Engineer: The target is a putative pre-16S rRNA nuclease from Erysipelotrichaceae: MKKYLGLDLGSVTCGVSWSDTGFIAGTVKTIRFQPDDYDSALDQILMLCREMNPDQIVLGLPLLENGDAAERAQICMEFGKQLEQEAGIPVFLQDERNTTQESEAIMLDLDISRKHRKKKIDQLAAVAILQRYLDTQVK

The starting minibinder is: MEELKRKVRERTKYVRRLIEEGRDVEEILGILDEGYREAVEARREAGIDEEDWEEILARLRYGIFAVFAKQ

Computed backbone of the complex, before any changes:
């Protein structure tokens, strides 16, 4: 079965998710690094790749609501290219625009408070990114 | 097709109940994994239009997001 590593790259953290079945994503950890120190983020992710041996890496792509790639998306695209080159593992970009909305709608349905929703959305981001990708791959 | 939609709805209600009862996360994920496998097999065997398939996937994602949101 194919193994997938999911990534939500921010400026000081990177959320990590995983699937070893290709159907369901789960949480792994959050990587932390100094603001904008993407070399440190890359080194830590490469170490995870050696430990977990994913067949594919899925990296969130934070497009603006209108679909334009602004600075954050450009940083993620550049990071993805470097990661693919150094890990030797295909990196695929997953549009994030709908994952926050869906996650929040579900938490509202579960009556989770506004304060807790803000915490949970960050914890769910890497899972949501990977799960959305897996859903497009079901075959 | 109506049978698959019914099964997915029933599984979602069951998973939500298990989450409310505080059941083990790994157990719930196993149930969801089986639901995904069953849905994929049904799609392969019978064909499912895109709209119905997206609805099925959304219901299954609900379960996954719910279990992690409630942790």
């Amino acid at each position: 079965m194919k193994k997938y590593l999911g990534l939500d790259l921010g400026s000081v953290t990177c959320g990590v998710s995983w699937s070893d079945t290709g159907f369901i994503a789960g949480t792994v950890k959050t990587i932390r690094f100094q603001p904008d120190d993407y070399d440190s983020a890359l080194d830590q992710i490469l170490m995870l790749c050696r430990e977990m041996n994913p067949d594919q890496i899925v990296l969130g792509l934070p497009l603006l609501e209108n679909g334009d790639a602004a600075e954050r998306a450009q940083i993620c695209m550049e990071f993805g290219k470097q990661l693919e080159q150094e890990a030797g593992i295909p990196v695929f970009l997953q549009d994030e625009r709908n994952t926050t909305q869906e996650s929040e709608a579900i938490m509202l349905d579960l009556d989770i408070s506004r304060k807790h929703r803000k915490k949970k959305i960050d914890q769910l981001a890497a899972v949501a990114i990977l799960q959305r990708y897996l859903d497009t791959q079901v075959k | 097709m109506e049978e698959l939609k019914r099964k997915v709805r029933e599984r979602t209600k069951y998973v939500r109940r298990l989450i409310e009862e505080g059941r083990d996360v790994e157990e719930i994920l196993g149930i969801l994994d089986e639901g995904y496998r069953e849905a994929v097999e049904a799609r392969r065997e019978a064909g499912i239009d895109e709209e119905d398939w997206e609805e099925i996937l959304a219901r299954l994602r609900y379960g996954i997001f719910a279990v992690f949101a409630k942790q």

Analyst: Every structure and outcome here is computed, and none is measured.

Engineer: Take L29W/Y36I/I64W. Binder L29, in helix 2, grazes target I24, and I64, in helix 3, contacts I24 and Q131. Y36, in helix 2, rests on the target's F23 and I24 and hydrogen-bonds to Q131 and D135. Is the target predicted to be held more firmly?

Analyst: No, far less firmly, with no reliable pose. Lost hydrogen bonds or crowding by the tryptophans could be responsible. The starting design remains the template, our running best.

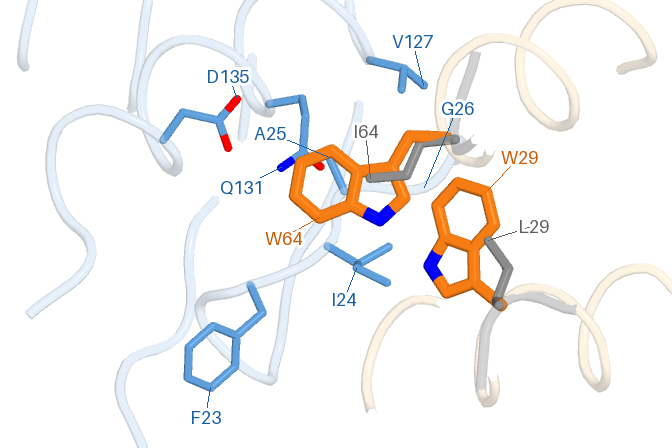
I64W and L29W overlaid on the template's pose near target I24 and Q131, with old side chains gray, new ones orange and target residues blue. The close-ups each come from a single predicted structure, whose polar contacts are dashed; only those that persist from model to model count as bonds in the text.

Engineer: Y36F/W53Q changes that tyrosine and a helix 3 tryptophan touching target V138. Is it a weaker or stronger predicted partner?

Analyst: Much weaker, it appears, and it finds no convincing placement. Phenylalanine lacks the hydrogen-bonding hydroxyl, though losing the tryptophan may also matter.

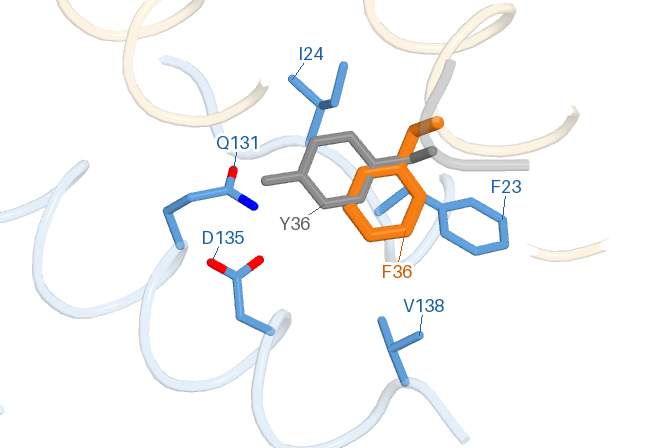
Y36F beside target F23, I24, Q131 and D135.

Engineer: Binder V40, in helix 2, touches target F23 and V138. Sort V40F by prediction: stronger binder, weaker binder or no change.

Analyst: Stronger, by a wide margin, so it becomes the template. F40 meets the target's F23 and K139. The larger ring probably covers more nonpolar surface than valine can reach.

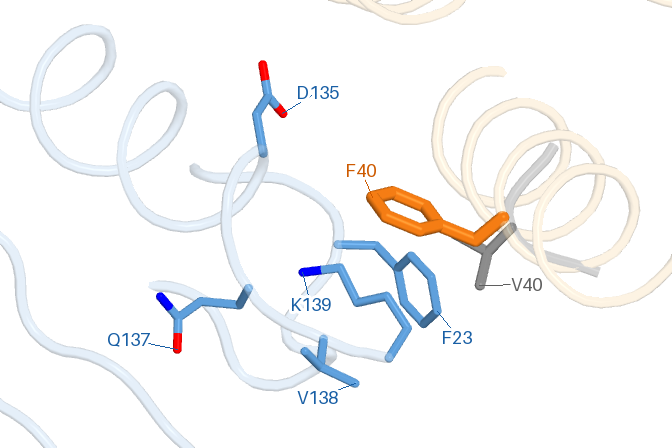
V40F among target F23, V138 and K139.

Engineer: Binder R61, in helix 3, forms salt bridges with target E102 and D135, near the like-charged R132. Statement: R61N is expected to impair recognition. True?

Analyst: True, severely, and no dependable pose emerges. Short, neutral asparagine presumably cannot span the two acids.

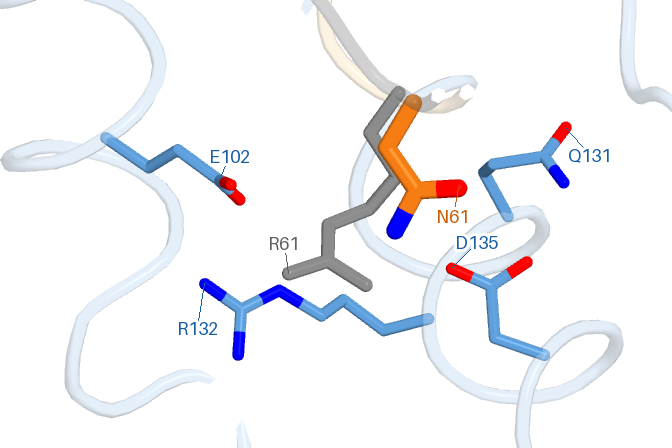
R61N overlaid on the template's pose near target E102, R132 and D135.

Engineer: Binder R37 touches target F23, and F65 lies against E102, I106, V127 and A128. The backbone of the binder's terminal Q71 hydrogen-bonds to target K120. How's predicted binding affected by R37W/F65L/Q71Y?

Analyst: Negatively. Each replacement keeps those partners, so the cause is unclear, although binder D33 loses its hydrogen bond to target T21.

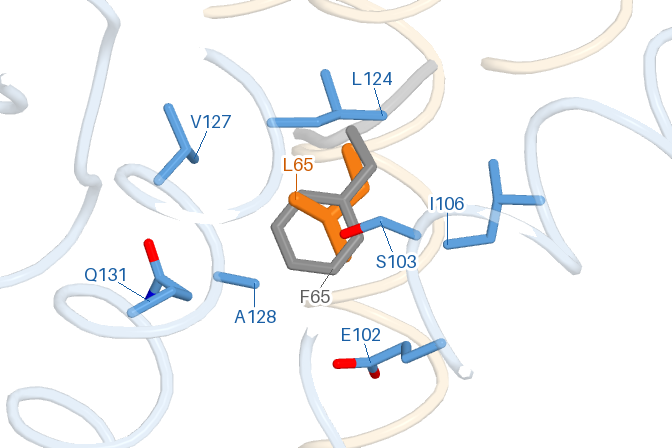
F65L beside target I106, V127 and A128.

Engineer: In helix 3, binder A66 skims target I106 and L110, and A69 touches M107. Does A66Y/A69E tighten the modelled grip?

Analyst: No, it loosens greatly, leaving no credible pose. A bulky ring and a charge may fit poorly where alanines face hydrophobic residues.

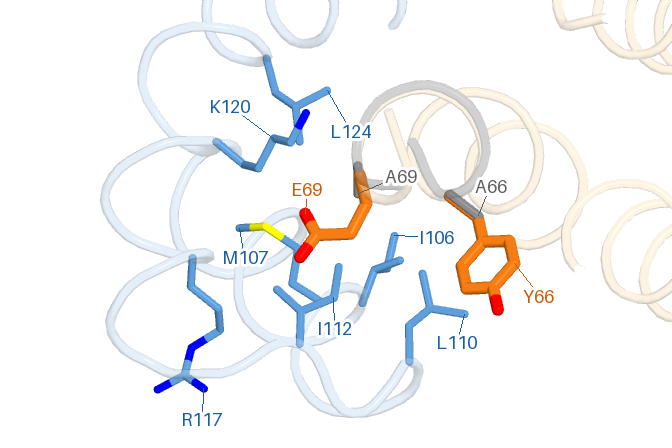
A69E and A66Y overlaid on the template's pose near target I106, M107 and L110.

Engineer: R61H/Y62W/F68V changes the bridging arginine and its helix 3 neighbors. Y62 contacts target I106 and hydrogen-bonds to D109, while F68 covers target G26, T27 and L124. Weaker or stronger, as computed?

Analyst: Far weaker. W62 keeps the bond to D109, but V68 leaves G26, and H61 offers the acids hydrogen bonds in place of salt bridges. Lost charge pairing is a plausible contributor.

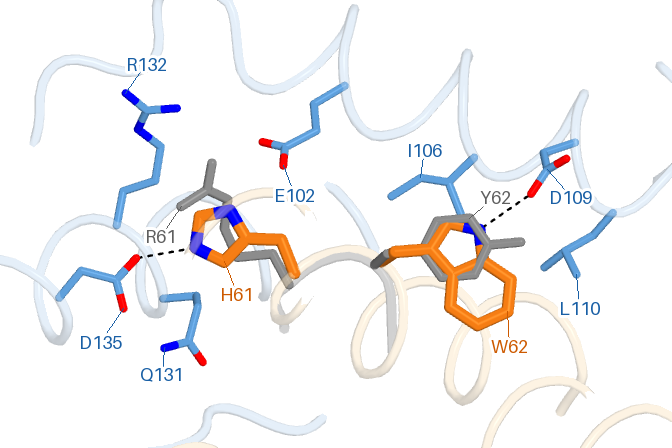
R61H and Y62W near target E102, I106, D109 and D135.

Engineer: Where does the prediction put F68I alone, replacing that ring over the target's strand: stronger, weaker or unchanged?

Analyst: About unchanged, and the template stays. I68 trades the target's G26 and T27 for V127 while keeping L124, suggesting that an aromatic ring is optional here.

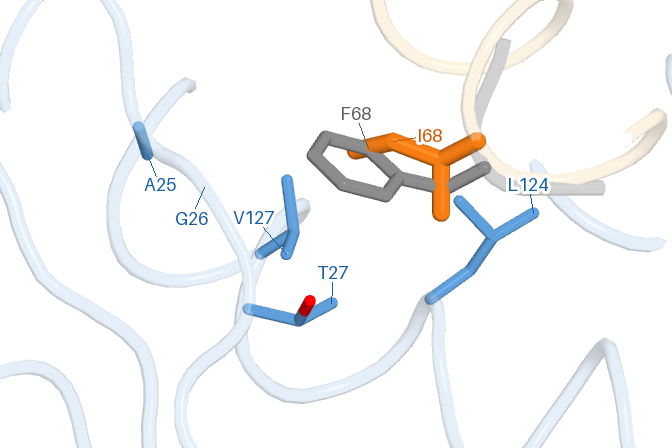
F68I among target G26, T27, L124 and V127.

Engineer: In helix 2, binder L32 brushes target I24, while D33 touches I24 and hydrogen-bonds to T21. Would L32M/D33H impair predicted recognition?

Analyst: No, it improves, and both edits join the template. M32 still only brushes I24, while H33 rests against target T21 and F23. Histidine may suit this largely nonpolar loop better than aspartate, but its effect isn't isolated.

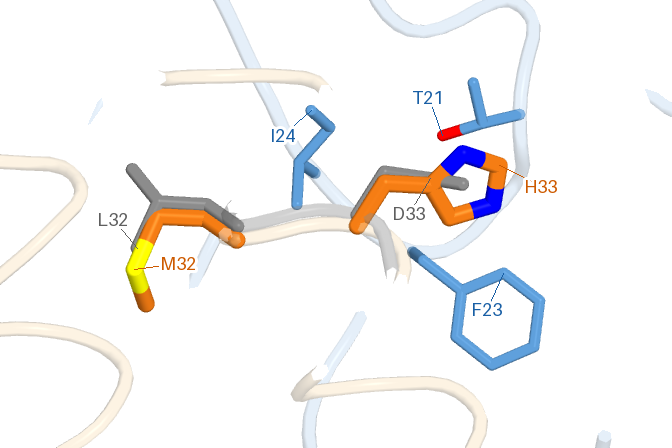
D33H and L32M beside target T21, F23 and I24.

Engineer: Binder I64 now touches target I24, F68 touches G26 and T27, and A69 touches M107. What does I64P/F68T/A69I do to modelled binding?

Analyst: It suffers badly, with no trustworthy pose. Proline may disrupt helix 3, though the other edits could contribute.

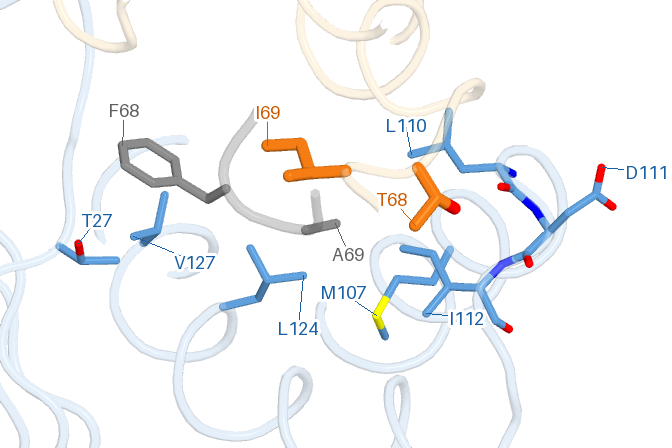
F68T and A69I overlaid on the template's pose near target T27, M107 and L124.

Engineer: Y36L/L57M/Y62Q replaces the tyrosines bonded to target Q131, D135 and D109, plus a helix 3 leucine against D135. Is a firmer hold predicted?

Analyst: No, a far looser one, without a settled pose. Removing both rings probably sacrifices packing along with polar contacts.

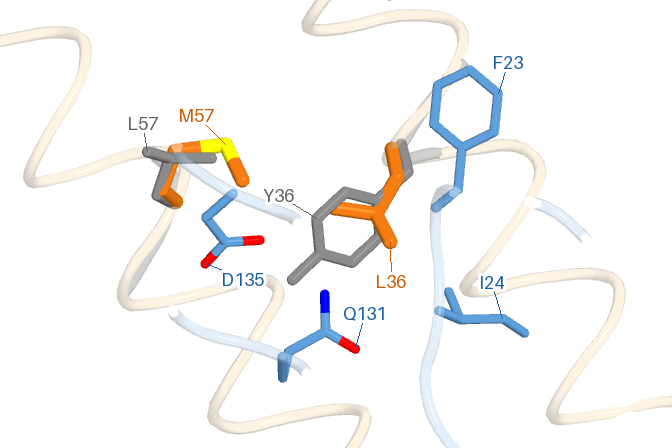
Y36L and L57M overlaid on the template's pose near target F23, Q131 and D135.

Engineer: Y36W/L57T revisits the two binder residues beside target D135. Should we expect a weaker or stronger partner?

Analyst: Much weaker. W36 keeps a hydrogen bond to D135 but loses the one to Q131, and T57 still touches D135. Tryptophan may be a poor geometric substitute for tyrosine.

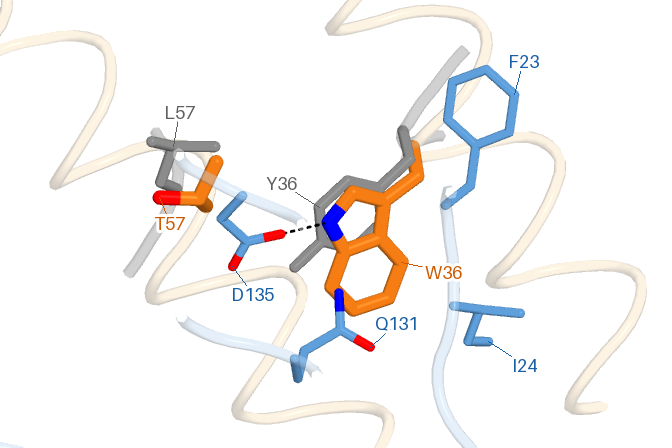
Y36W and L57T near target F23, I24, Q131 and D135.

Engineer: Then classify Y36W alone, replacing the link to target Q131 and D135: predicted stronger, weaker or unchanged?

Analyst: Far weaker, and this time no pose is convincing. That isolates position 36, which seems to need tyrosine's particular combination of ring and hydroxyl.

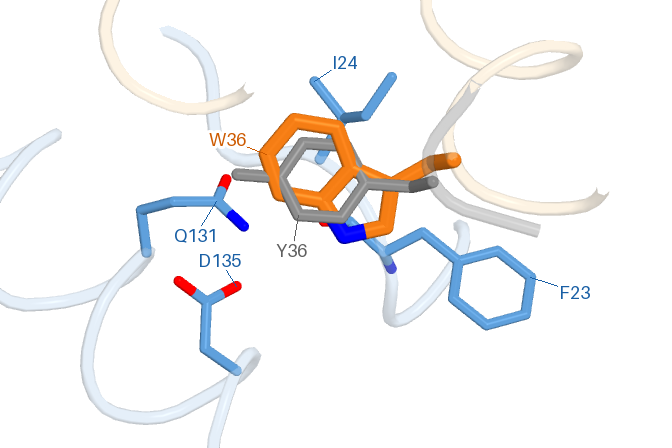
Y36W beside target F23, I24, Q131 and D135.

Engineer: Binder F65, in helix 3, sits against target E102, I106, V127, A128 and Q131. True or false: F65H harms computed recognition?

Analyst: True, and greatly, with no reliable placement. A polar ring is probably costly to bury in this mostly hydrophobic patch.

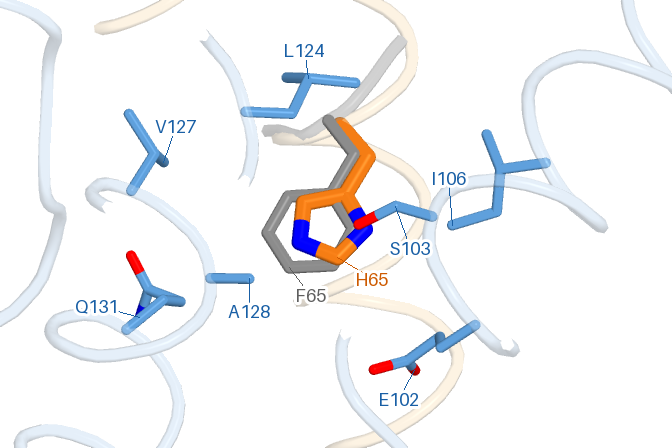
F65H overlaid on the template's pose near target I106, V127 and A128.

Engineer: How does L57T alone, changing the leucine against target D135, affect predicted binding?

Analyst: It doesn't, really, so it isn't kept. T57 retains that contact, and binder W53 gains a hydrogen bond to the backbone of D135, but packing slips elsewhere. The changes may cancel.

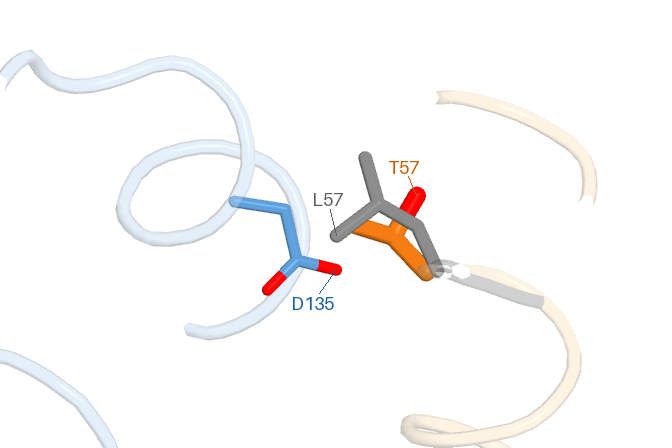
L57T beside target D135.

Engineer: Binder R16, in helix 1, pairs with target D109 and touches L110, while R61 bridges E102 and D135. Is R16E/R61M expected to hold on more firmly?

Analyst: No, far less firmly, and the pose becomes uncertain. Methionine cannot form salt bridges, and glutamate would likely repel D109.

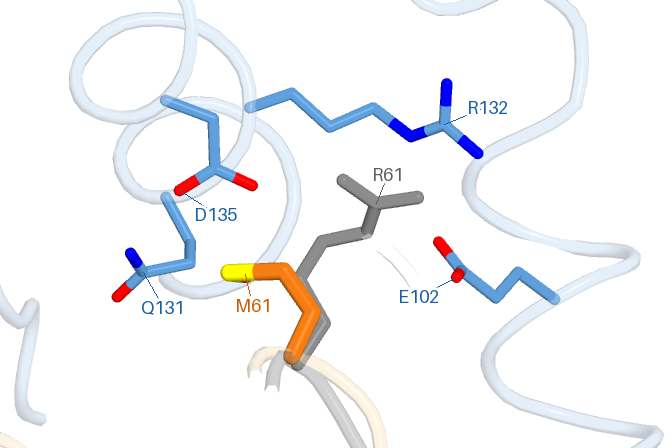
R61M overlaid on the template's pose near target E102 and D135.

Engineer: Consider L57T/Y62L/K70R. Binder L57 touches target D135, Y62 meets I106 and hydrogen-bonds to D109, and K70 contacts L110. Is the modelled partnership weaker or stronger?

Analyst: Weaker. L62 keeps I106 but loses D109, and R70 hardly reaches L110. Since L57T alone is neutral, those losses are the likelier causes.

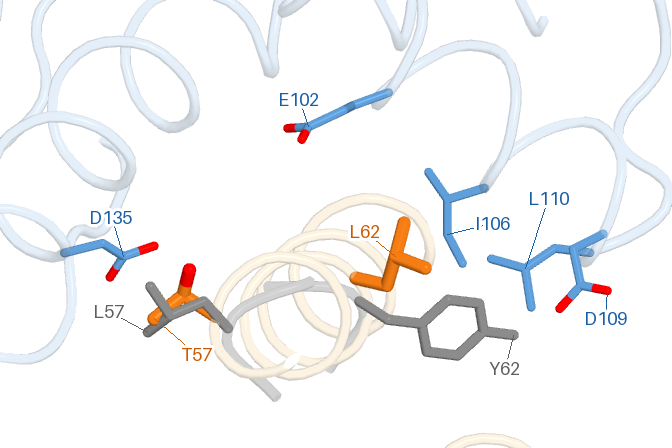
Y62L and L57T near target I106, D109 and D135.

Engineer: Try L57T/I64V/F65L, at the binder residues facing target D135, I24 and the patch around I106 and V127, respectively. Which prediction applies: stronger, weaker or no change?

Analyst: Stronger, and all three edits are kept. T57 and V64 retain their partners, while L65 adds target L124 and leaves Q131. Binder Y36 now packs against target Q131 and D135. Smaller side chains may let the helices settle better, but no single edit earns the credit, and F65L also appears in an earlier, weaker combination.

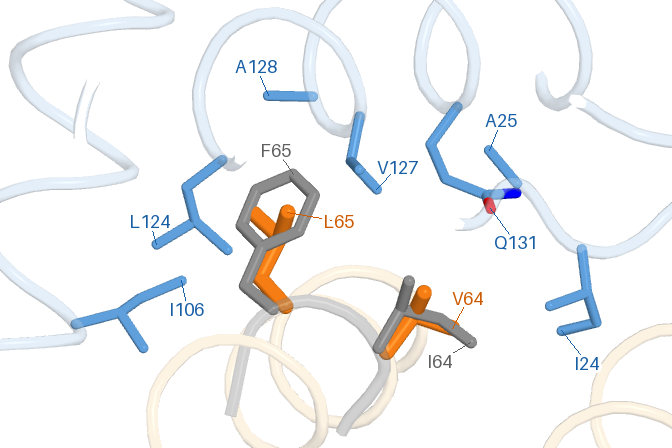
F65L and I64V near target I24, I106, L124 and V127.

Engineer: Which design is best overall?

Analyst: That one, carrying L32M/D33H/V40F/L57T/I64V/F65L. It is predicted to bind far better than the start, with a confidently modelled interface: MEELKRKVRERTKYVRRLIEEGRDVEEILGIMHEGYREAFEARREAGIDEEDWEEITARLRYGVLAVFAKQ

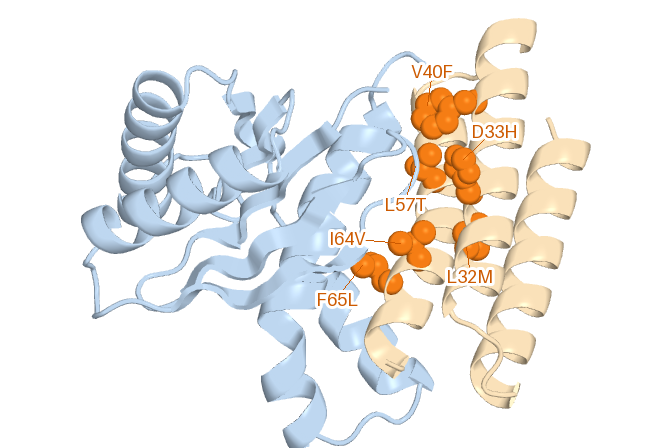
The final complex, target pale blue and binder pale orange, with side chains that differ from the start as orange spheres.

Engineer: What does this target want from a binder?

Analyst: The predictions favor an interface carried by helices 2 and 3. Binder position 36 wants tyrosine, packing on the target's F23 and I24 while hydrogen-bonding to Q131 and D135. Position 40 favors phenylalanine over valine beside target F23, and position 61 wants arginine between target E102 and D135.

Position 65 needs a hydrophobic side chain, leucine or phenylalanine, against target I106, V127 and A128, and position 68 accepts phenylalanine or isoleucine. Histidine at 33, tyrosine at 62 and valine at 64 are supported only by combined edits.

The predictions argue against replacing binder Y36 or R61, or putting a polar ring at 65. More tentatively, they discourage proline within helix 3 and bulk or charge at 66 and 69.